Shaping an antibody against an AlpA family regulator

The surface this antibody Fv covers is a patch of helices and loops, mixing aromatic and charged side chains, on an AlpA family transcriptional regulator from Rhodobacterales.

Target: MVEKTEKYRTFAEVASRYHTSRSTIYRWLSDPVARFPRPFRIGHRCLWRSADLDAFDEGFHQQSEGSSK

Starting antibody: VH: EVQLVESGGGLVKPGGSLKLSCAASGFNISEGAMSWVRQTPEKRLEWVAMIRRDGSKKYYPDSVKGRFTISRDNAKNTLYLQMSSLRSEDTAMYYCARQLLLGNGAYWGQGTLVTVSA VL: DIQMTQSPASQSASLGESVTITCLASQTVSYYLAWYQQKPGKSPQLLIYAASRLADGVPSRFSGSGSGTKFSFKISSLQAEDFVSYYCQQYFRLPGTFGGGTKLEIK

The predicted pose of the binder on its target:
Amino acid sequence: MVEKTEKYRTFAEVASRYHTSRSTIYRWLSDPVARFPRPFRIGHRCLWRSADLDAFDEGFHQQSEGSSK
Amino acid sequence: EVQLVESGGGLVKPGGSLKLSCAASGFNISEGAMSWVRQTPEKRLEWVAMIRRDGSKKYYPDSVKGRFTISRDNAKNTLYLQMSSLRSEDTAMYYCARQLLLGNGAYWGQGTLVTVSA
Amino acid sequence: DIQMTQSPASQSASLGESVTITCLASQTVSYYLAWYQQKPGKSPQLLIYAASRLADGVPSRFSGSGSGTKFSFKISSLQAEDFVSYYCQQYFRLPGTFGGGTKLEIK
């Protein structure tokens, strides 16, 4: 069965995806070397685009654009 | 507890084929990219494949491109490496890995040995 | 491919001493460099990422520094369990290449 792709991920889902804590995610967001994707808000919640997380997982190894600034 | 358990290694003749499996527990492989990394008898570490979480993109170095195919079955929480046209230089311990290099995101299995010899 | 030259290939030291291991990249890898420890019969375990960040649970006697093409890894106050092998890996560009390794031996 093809896995359903969610468009957005919650903070809890991101923490689960990277097997880490909320405090670690905040640390990554504040660390420019980590280049962790920025969330946005809808209402009171922080959300990430799934596509940004997928690109981040792979762009670590393939990023040629934006890596020189 | 996160575990990655590789299987399917063994002795194979040059030109032969072998399919490796990696069973994951303690996390869902559908959450991110997965990789295979091998260690030669000379102890050199070599990355050999990576696959996107939904399987829609796969990446290989030139040394194995066209001979190796990475795949995943997210419903079974299992990663695969299909190897064909094997050469003696493919002899190595093959590790299944999740290489999210941001702290806790790097997990490796125990490895499965592939020996390619006449 | 980006070549990683790791030195020394082996190093002898005594308990309580400090050692430094170096990796040189053939072209810039910015800060995208990791250090791994590998105990005999085990898979590599991440110690340092982003050149200088300790992975969770890694003792503070391990440290890393550098950017661009030259990177250093240091173990201060060597413990008995530290006399194993160490590898660097660049993850700036595929293929994510590894250094040749350093075997640390007790004197």

All structures and effects are computed rather than measured, with each effect reflecting how a structure predictor scores the interface. H: and L: mark the antibody's heavy and light chains, unprefixed residues are the target's, and numbering is sequential along each chain. Each mutant is compared with its parent, the best design so far.

1. What does H:Leu100→Ile + H:Leu102→Ile + L:Tyr31→Asn + L:Tyr91→His do to a starting design with no reliable placement on the target? The mutant scores above it and becomes the parent. H:Ile100 rests against Tyr18 and Asp57, and H:Ile102 against Trp28, Phe36 and Phe56. L:Asn31 meets Arg35 and hydrogen-bonds to the Val33 backbone, while L:His91 grazes Gly59 and Phe60. Isoleucine plausibly suits the aromatic surface, but the mutations share the credit.

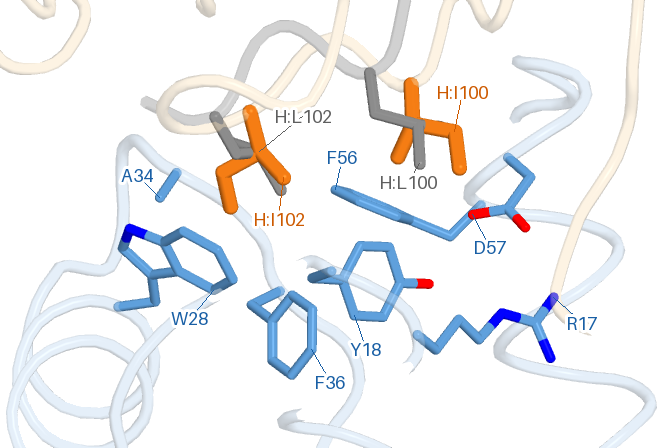
H:Leu102→Ile + H:Leu100→Ile near Tyr18, Trp28, Phe36 and Phe56, with old side chains gray, new ones orange and target residues blue. Only one of the repeated predictions is pictured each time, with dashes for its possible hydrogen bonds; a bond that most other predictions lack is treated as absent in the text.

2. How does H:Arg52→Lys + H:Tyr59→Ser + L:Tyr49→His + L:Ser52→Gln fare? Glu58 takes a salt bridge from H:Arg52 and a hydrogen bond from H:Tyr59; the light-chain pair only skims the target. The predicted effect is strongly negative. No dependable pose remains, perhaps because both of those Glu58 partners are shortened.

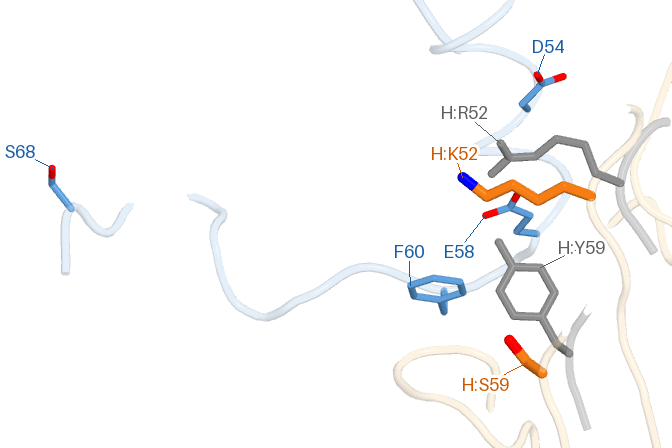
H:Arg52→Lys + H:Tyr59→Ser beside Asp54, Glu58 and Phe60.

3. What about H:Arg53→Tyr + L:Asn31→Ser? The arginine pairs with Glu6 and Asp54 but lies near the positive Arg9 and Arg17; the asparagine contacts Val33 and Arg35. The calculation disfavors this mutant. Its placement is uncertain, so contacts cannot explain why.

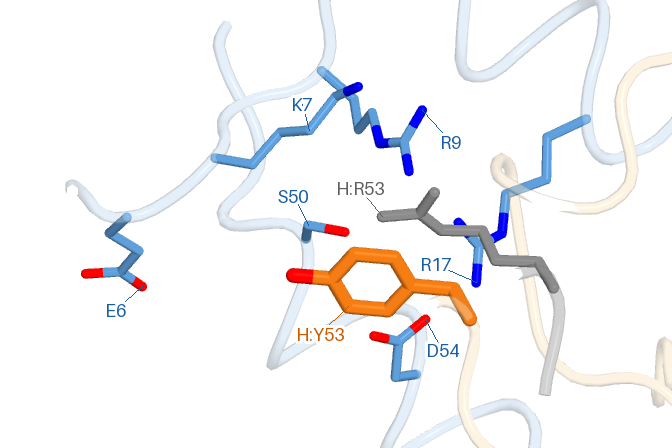
H:Arg53→Tyr among Glu6, Arg9, Arg17 and Asp54.

4. What follows from H:Tyr59→Leu + L:Ala50→Thr + L:Asp56→Gly? The tyrosine contacts Glu58 and Phe60, the alanine touches Val33, and the aspartate pairs with Arg27. This is a poorer predicted binder, without a trustworthy pose. Removing a hydrogen-bonding hydroxyl and a salt-bridging carboxylate may contribute.

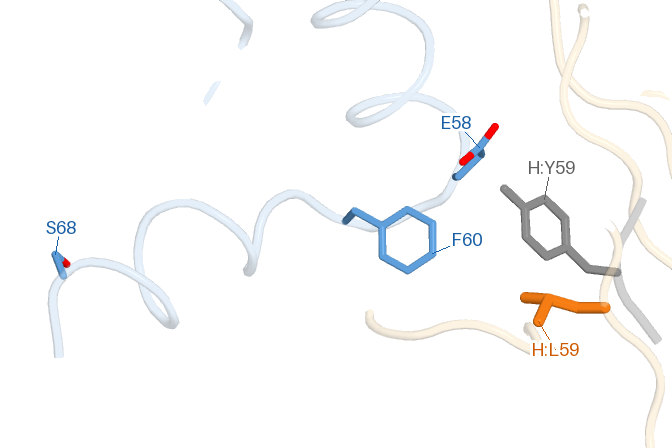
H:Tyr59→Leu next to Glu58 and Phe60.

5. Where does L:Tyr32→Ser + L:Arg53→His land? The tyrosine lies against Arg35, while the arginine touches Val33 and forms a salt bridge with Asp31. The mutant scores below the parent. L:Ser32 makes no lasting contact; L:His53 keeps Val33 but offers Asp31 only a hydrogen bond. Lost ring packing and lost charge pairing could both matter.

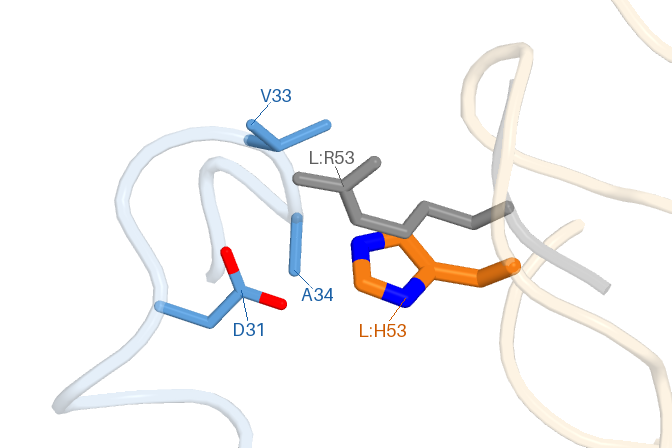
L:Arg53→His with Asp31, Val33 and Ala34.

6. What happens with H:Gly103→Asn + L:Phe92→Ala? The glycine brushes Trp28, and the phenylalanine leans on His61. The predicted effect is negative, and the pose becomes unreliable. Deleting the ring or restricting a flexible glycine position in CDR-H3 might be responsible.

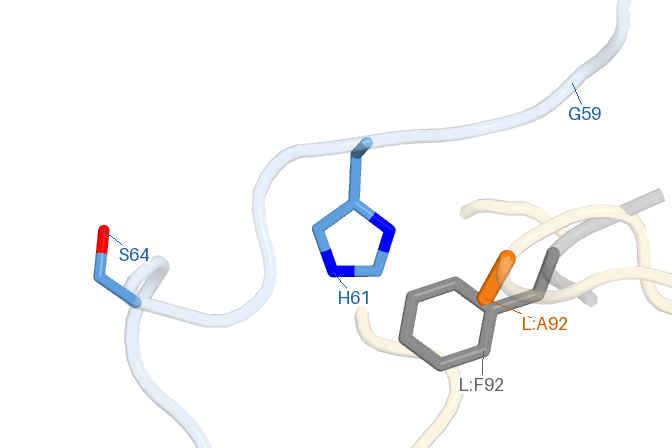
L:Phe92→Ala near Gly59 and His61.

7. How does H:Arg52→Tyr + H:Tyr59→Asp + L:Arg93→Phe compare? Both heavy-chain residues engage Glu58, whereas L:Arg93 has no stable partner. The mutant is disfavored by the calculation. H:Tyr52 touches Glu58 without a salt bridge, H:Asp59 disengages, and L:Phe93 just reaches Phe60. Removing a positive charge and adding a negative one probably suits this acidic patch poorly.

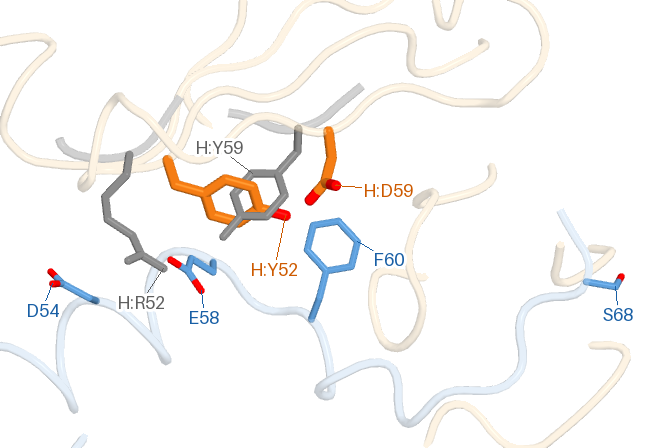
H:Tyr59→Asp + H:Arg52→Tyr around Asp54, Glu58 and Phe60.

8. What comes of H:Gly32→His + L:Ser30→Glu + L:Ser52→Phe? The glycine skims Arg17 and Asp57, L:Ser30 hydrogen-bonds to Arg35, and L:Ser52 grazes Val33. The result is a poorer predicted binder. H:His32 meets Arg17, L:Glu30 forms a salt bridge with Arg35, and L:Phe52 covers Val33. However, H:Arg52 and H:Tyr59 lose packing, suggesting that the added bulk shifts the fit.

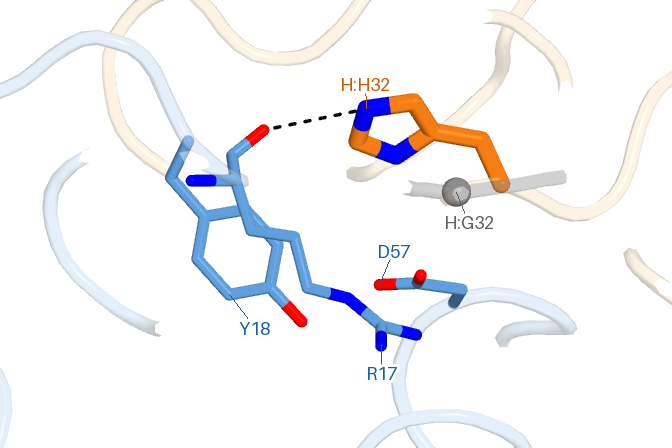
H:Gly32→His alongside Arg17, Tyr18 and Asp57.

9. What is the effect of L:Leu94→Ile + L:Gly96→Ala in CDR-L3? The leucine sits against Phe60, and the glycine has no persistent contact. The calculation favors this mutant, which becomes the parent. L:Ile94 stays on Phe60, L:Ala96 brushes it, and L:Tyr32 gains Gly59 and Phe60, although H:Tyr59 leaves that ring. The light chain may fit this loop more snugly.

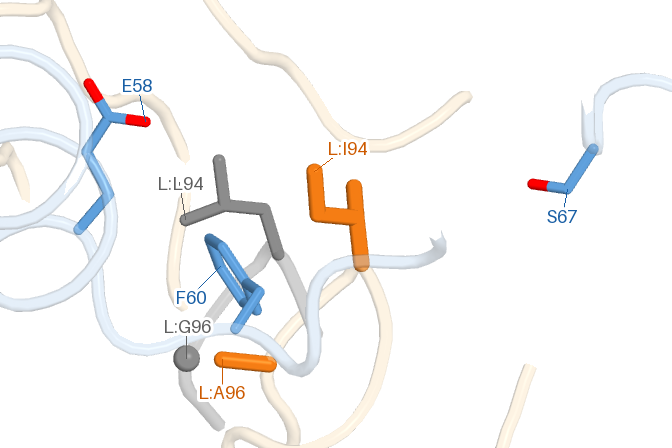
L:Leu94→Ile + L:Gly96→Ala by Glu58 and Phe60.

10. How does H:Arg98→Lys + H:Asn104→Lys + L:Arg53→Ile turn out? H:Arg98 hydrogen-bonds to the Arg17 backbone, H:Asn104 grazes Tyr18, and L:Arg53 pairs with Asp31. It scores below the parent. H:Lys98 keeps the backbone bond and adds His19, H:Lys104 finds no steady partner, and L:Ile53 rests on Val33 and Ala34. The missing Asp31 salt bridge is a plausible cost.

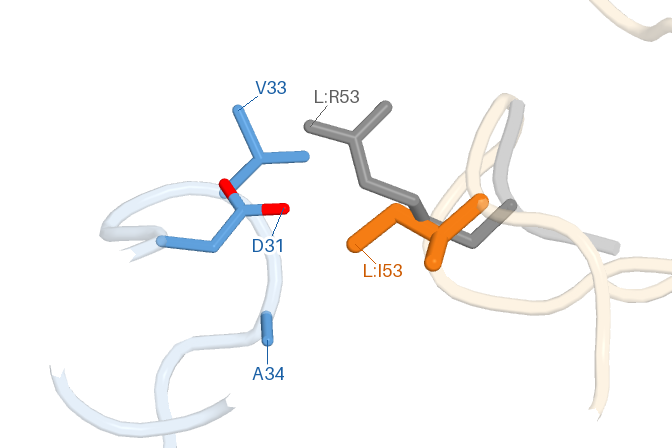
L:Arg53→Ile beside Asp31, Val33 and Ala34.

11. What about H:Arg53→Ser + H:Arg98→Lys + H:Asn104→Lys? H:Arg53 pairs with Asp54 close to Arg9 and Arg17; the other two meet Arg17 and, faintly, Tyr18. The predicted effect is positive, and all three carry forward. H:Ser53 hydrogen-bonds to Asp54, H:Lys98 to His19 and the Arg17 backbone, and H:Gln99 to the Asp57 backbone. Mutant 10 has the same lysines, so the difference likely reflects easing charge repulsion with H:Ser53, keeping L:Arg53, or both.

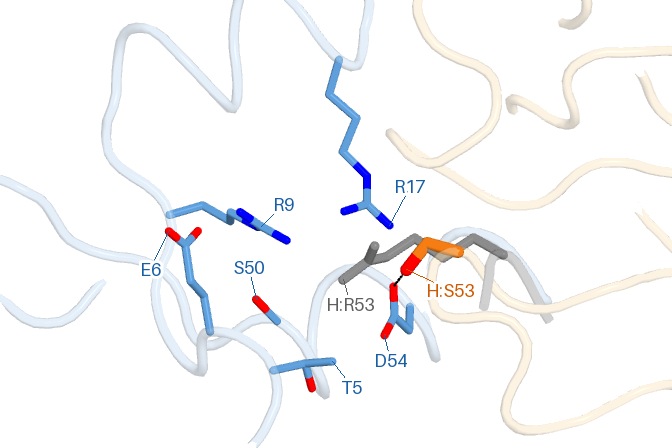
H:Arg53→Ser among Glu6, Arg9, Arg17 and Asp54.

12. Where does H:Glu31→Asp + H:Gly32→Ser + H:Tyr59→Phe + L:His91→Trp land? Hydrogen bonds link the H:Glu31 backbone to Arg17, H:Tyr59 to Glu58, and L:His91 to the Gly59 backbone; the glycine skims Arg17 and Asp57. This mutant is a poorer predicted binder. H:Asp31 and H:Ser32 merely graze Arg17, while H:Phe59 and L:Trp91 retain packing alone. The lost hydrogen bonds are a likely reason.

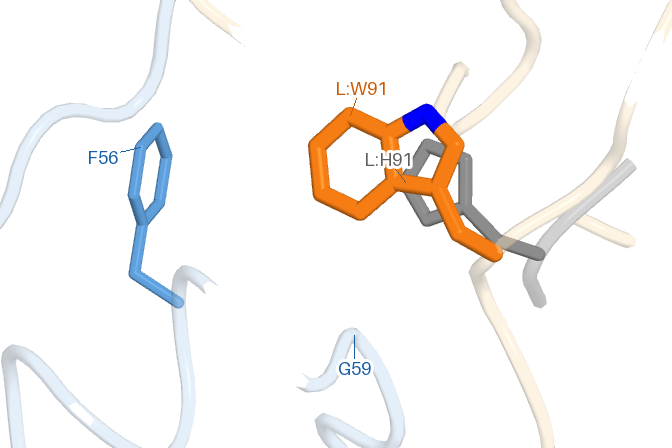
L:His91→Trp near Phe56 and Gly59.

13. What does L:Asn31→Tyr + L:Arg53→Ser do? In this parent the asparagine hydrogen-bonds to Arg35, and the arginine engages Asp31 and Val33. The calculation disfavors the pair. Neither replacement holds a contact, which suggests a loosened grip on this stretch of the target.

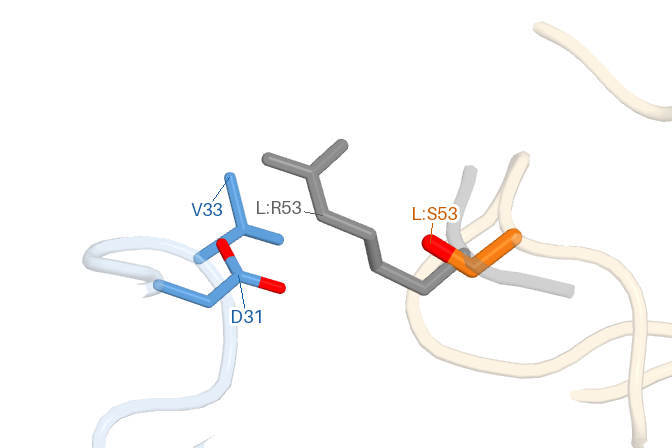
L:Arg53→Ser with Asp31 and Val33.

14. How does H:Ile100→Leu + L:Arg53→Ser fare? The isoleucine lies on Tyr18, and the arginine on Asp31 and Val33. The mutant scores far below the parent. H:Leu100 still meets Tyr18, but L:Ser53 hardly reaches the target, and H:Gln99 and L:His91 lose their bonds to its backbone. Mutant 13 shares the serine and falls less, hinting that isoleucine's branching helps position CDR-H3, though that mutant also differs at L:31.

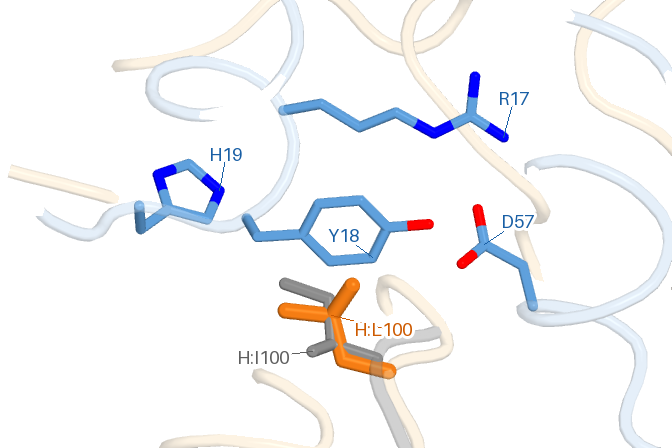
H:Ile100→Leu next to Tyr18, His19 and Asp57.

15. What follows from H:Gly32→Ser + H:Tyr107→Arg + L:Tyr32→Ile + L:Ala96→Glu? H:Tyr107 touches His19, and L:Tyr32 spans Arg35, Gly59, Phe60 and His61; the small residues make only glancing contacts. The predicted effect is negative. H:Ser32 meets Arg17, but H:Arg107 disengages, L:Ile32 only brushes Arg35, and L:Glu96 grazes Glu58 and Gly59. Lost aromatic packing and an acid near Glu58 may both contribute.

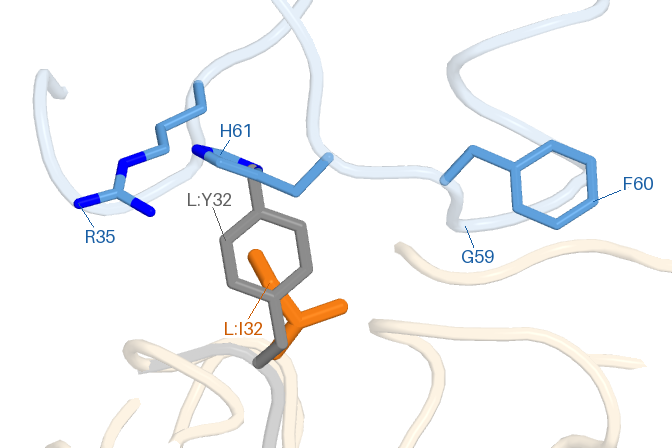
L:Tyr32→Ile beside Arg35, Gly59, Phe60 and His61.

The best design is mutant 11, which also carries the mutations of mutants 1 and 9. It is a far better predicted binder than the start, with a confidently modelled interface.

Final antibody: VH: EVQLVESGGGLVKPGGSLKLSCAASGFNISEGAMSWVRQTPEKRLEWVAMIRSDGSKKYYPDSVKGRFTISRDNAKNTLYLQMSSLRSEDTAMYYCAKQILIGKGAYWGQGTLVTVSA VL: DIQMTQSPASQSASLGESVTITCLASQTVSNYLAWYQQKPGKSPQLLIYAASRLADGVPSRFSGSGSGTKFSFKISSLQAEDFVSYYCQQHFRIPATFGGGTKLEIK

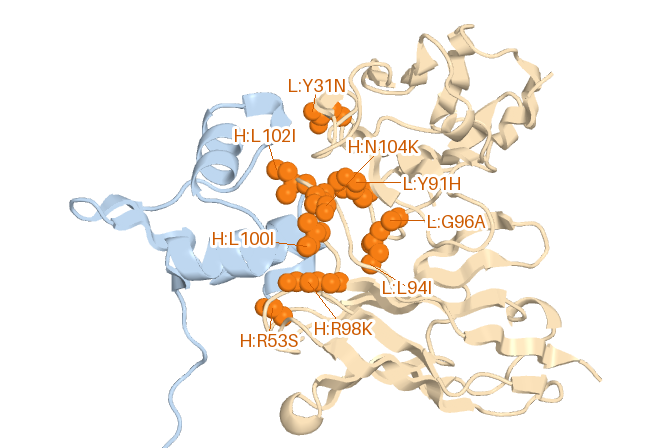
The final complex, with the target pale blue, the antibody pale orange and side chains that differ from the start as orange spheres.

What does this target want? The predictions favor branched hydrophobic side chains on its aromatics: H:Ile100 on Tyr18, H:Ile102 on Trp28 and Phe56, and L:Ile94 on Phe60, with a small L:Ala96 nearby. Along the Gly59 to His61 loop they favor ring-bearing residues that both pack and hydrogen-bond, namely L:Tyr32, L:His91 and, bonding through its backbone, L:Phe92.

Around that core, the favored design matches polar groups: L:Arg53 with Asp31, H:Arg52 and H:Tyr59 with Glu58, L:Asn31 with Arg35, and H:Lys98 with His19 and the Arg17 backbone. A small, neutral H:Ser53 serves Asp54, where target arginines lie close by.

The predictions argue against giving up the Asp31 or Glu58 salt bridges, stripping interface tyrosines, or adding bulk that wins new contacts at the expense of existing ones. Every mutant combines mutations, so these preferences for individual positions remain inferences.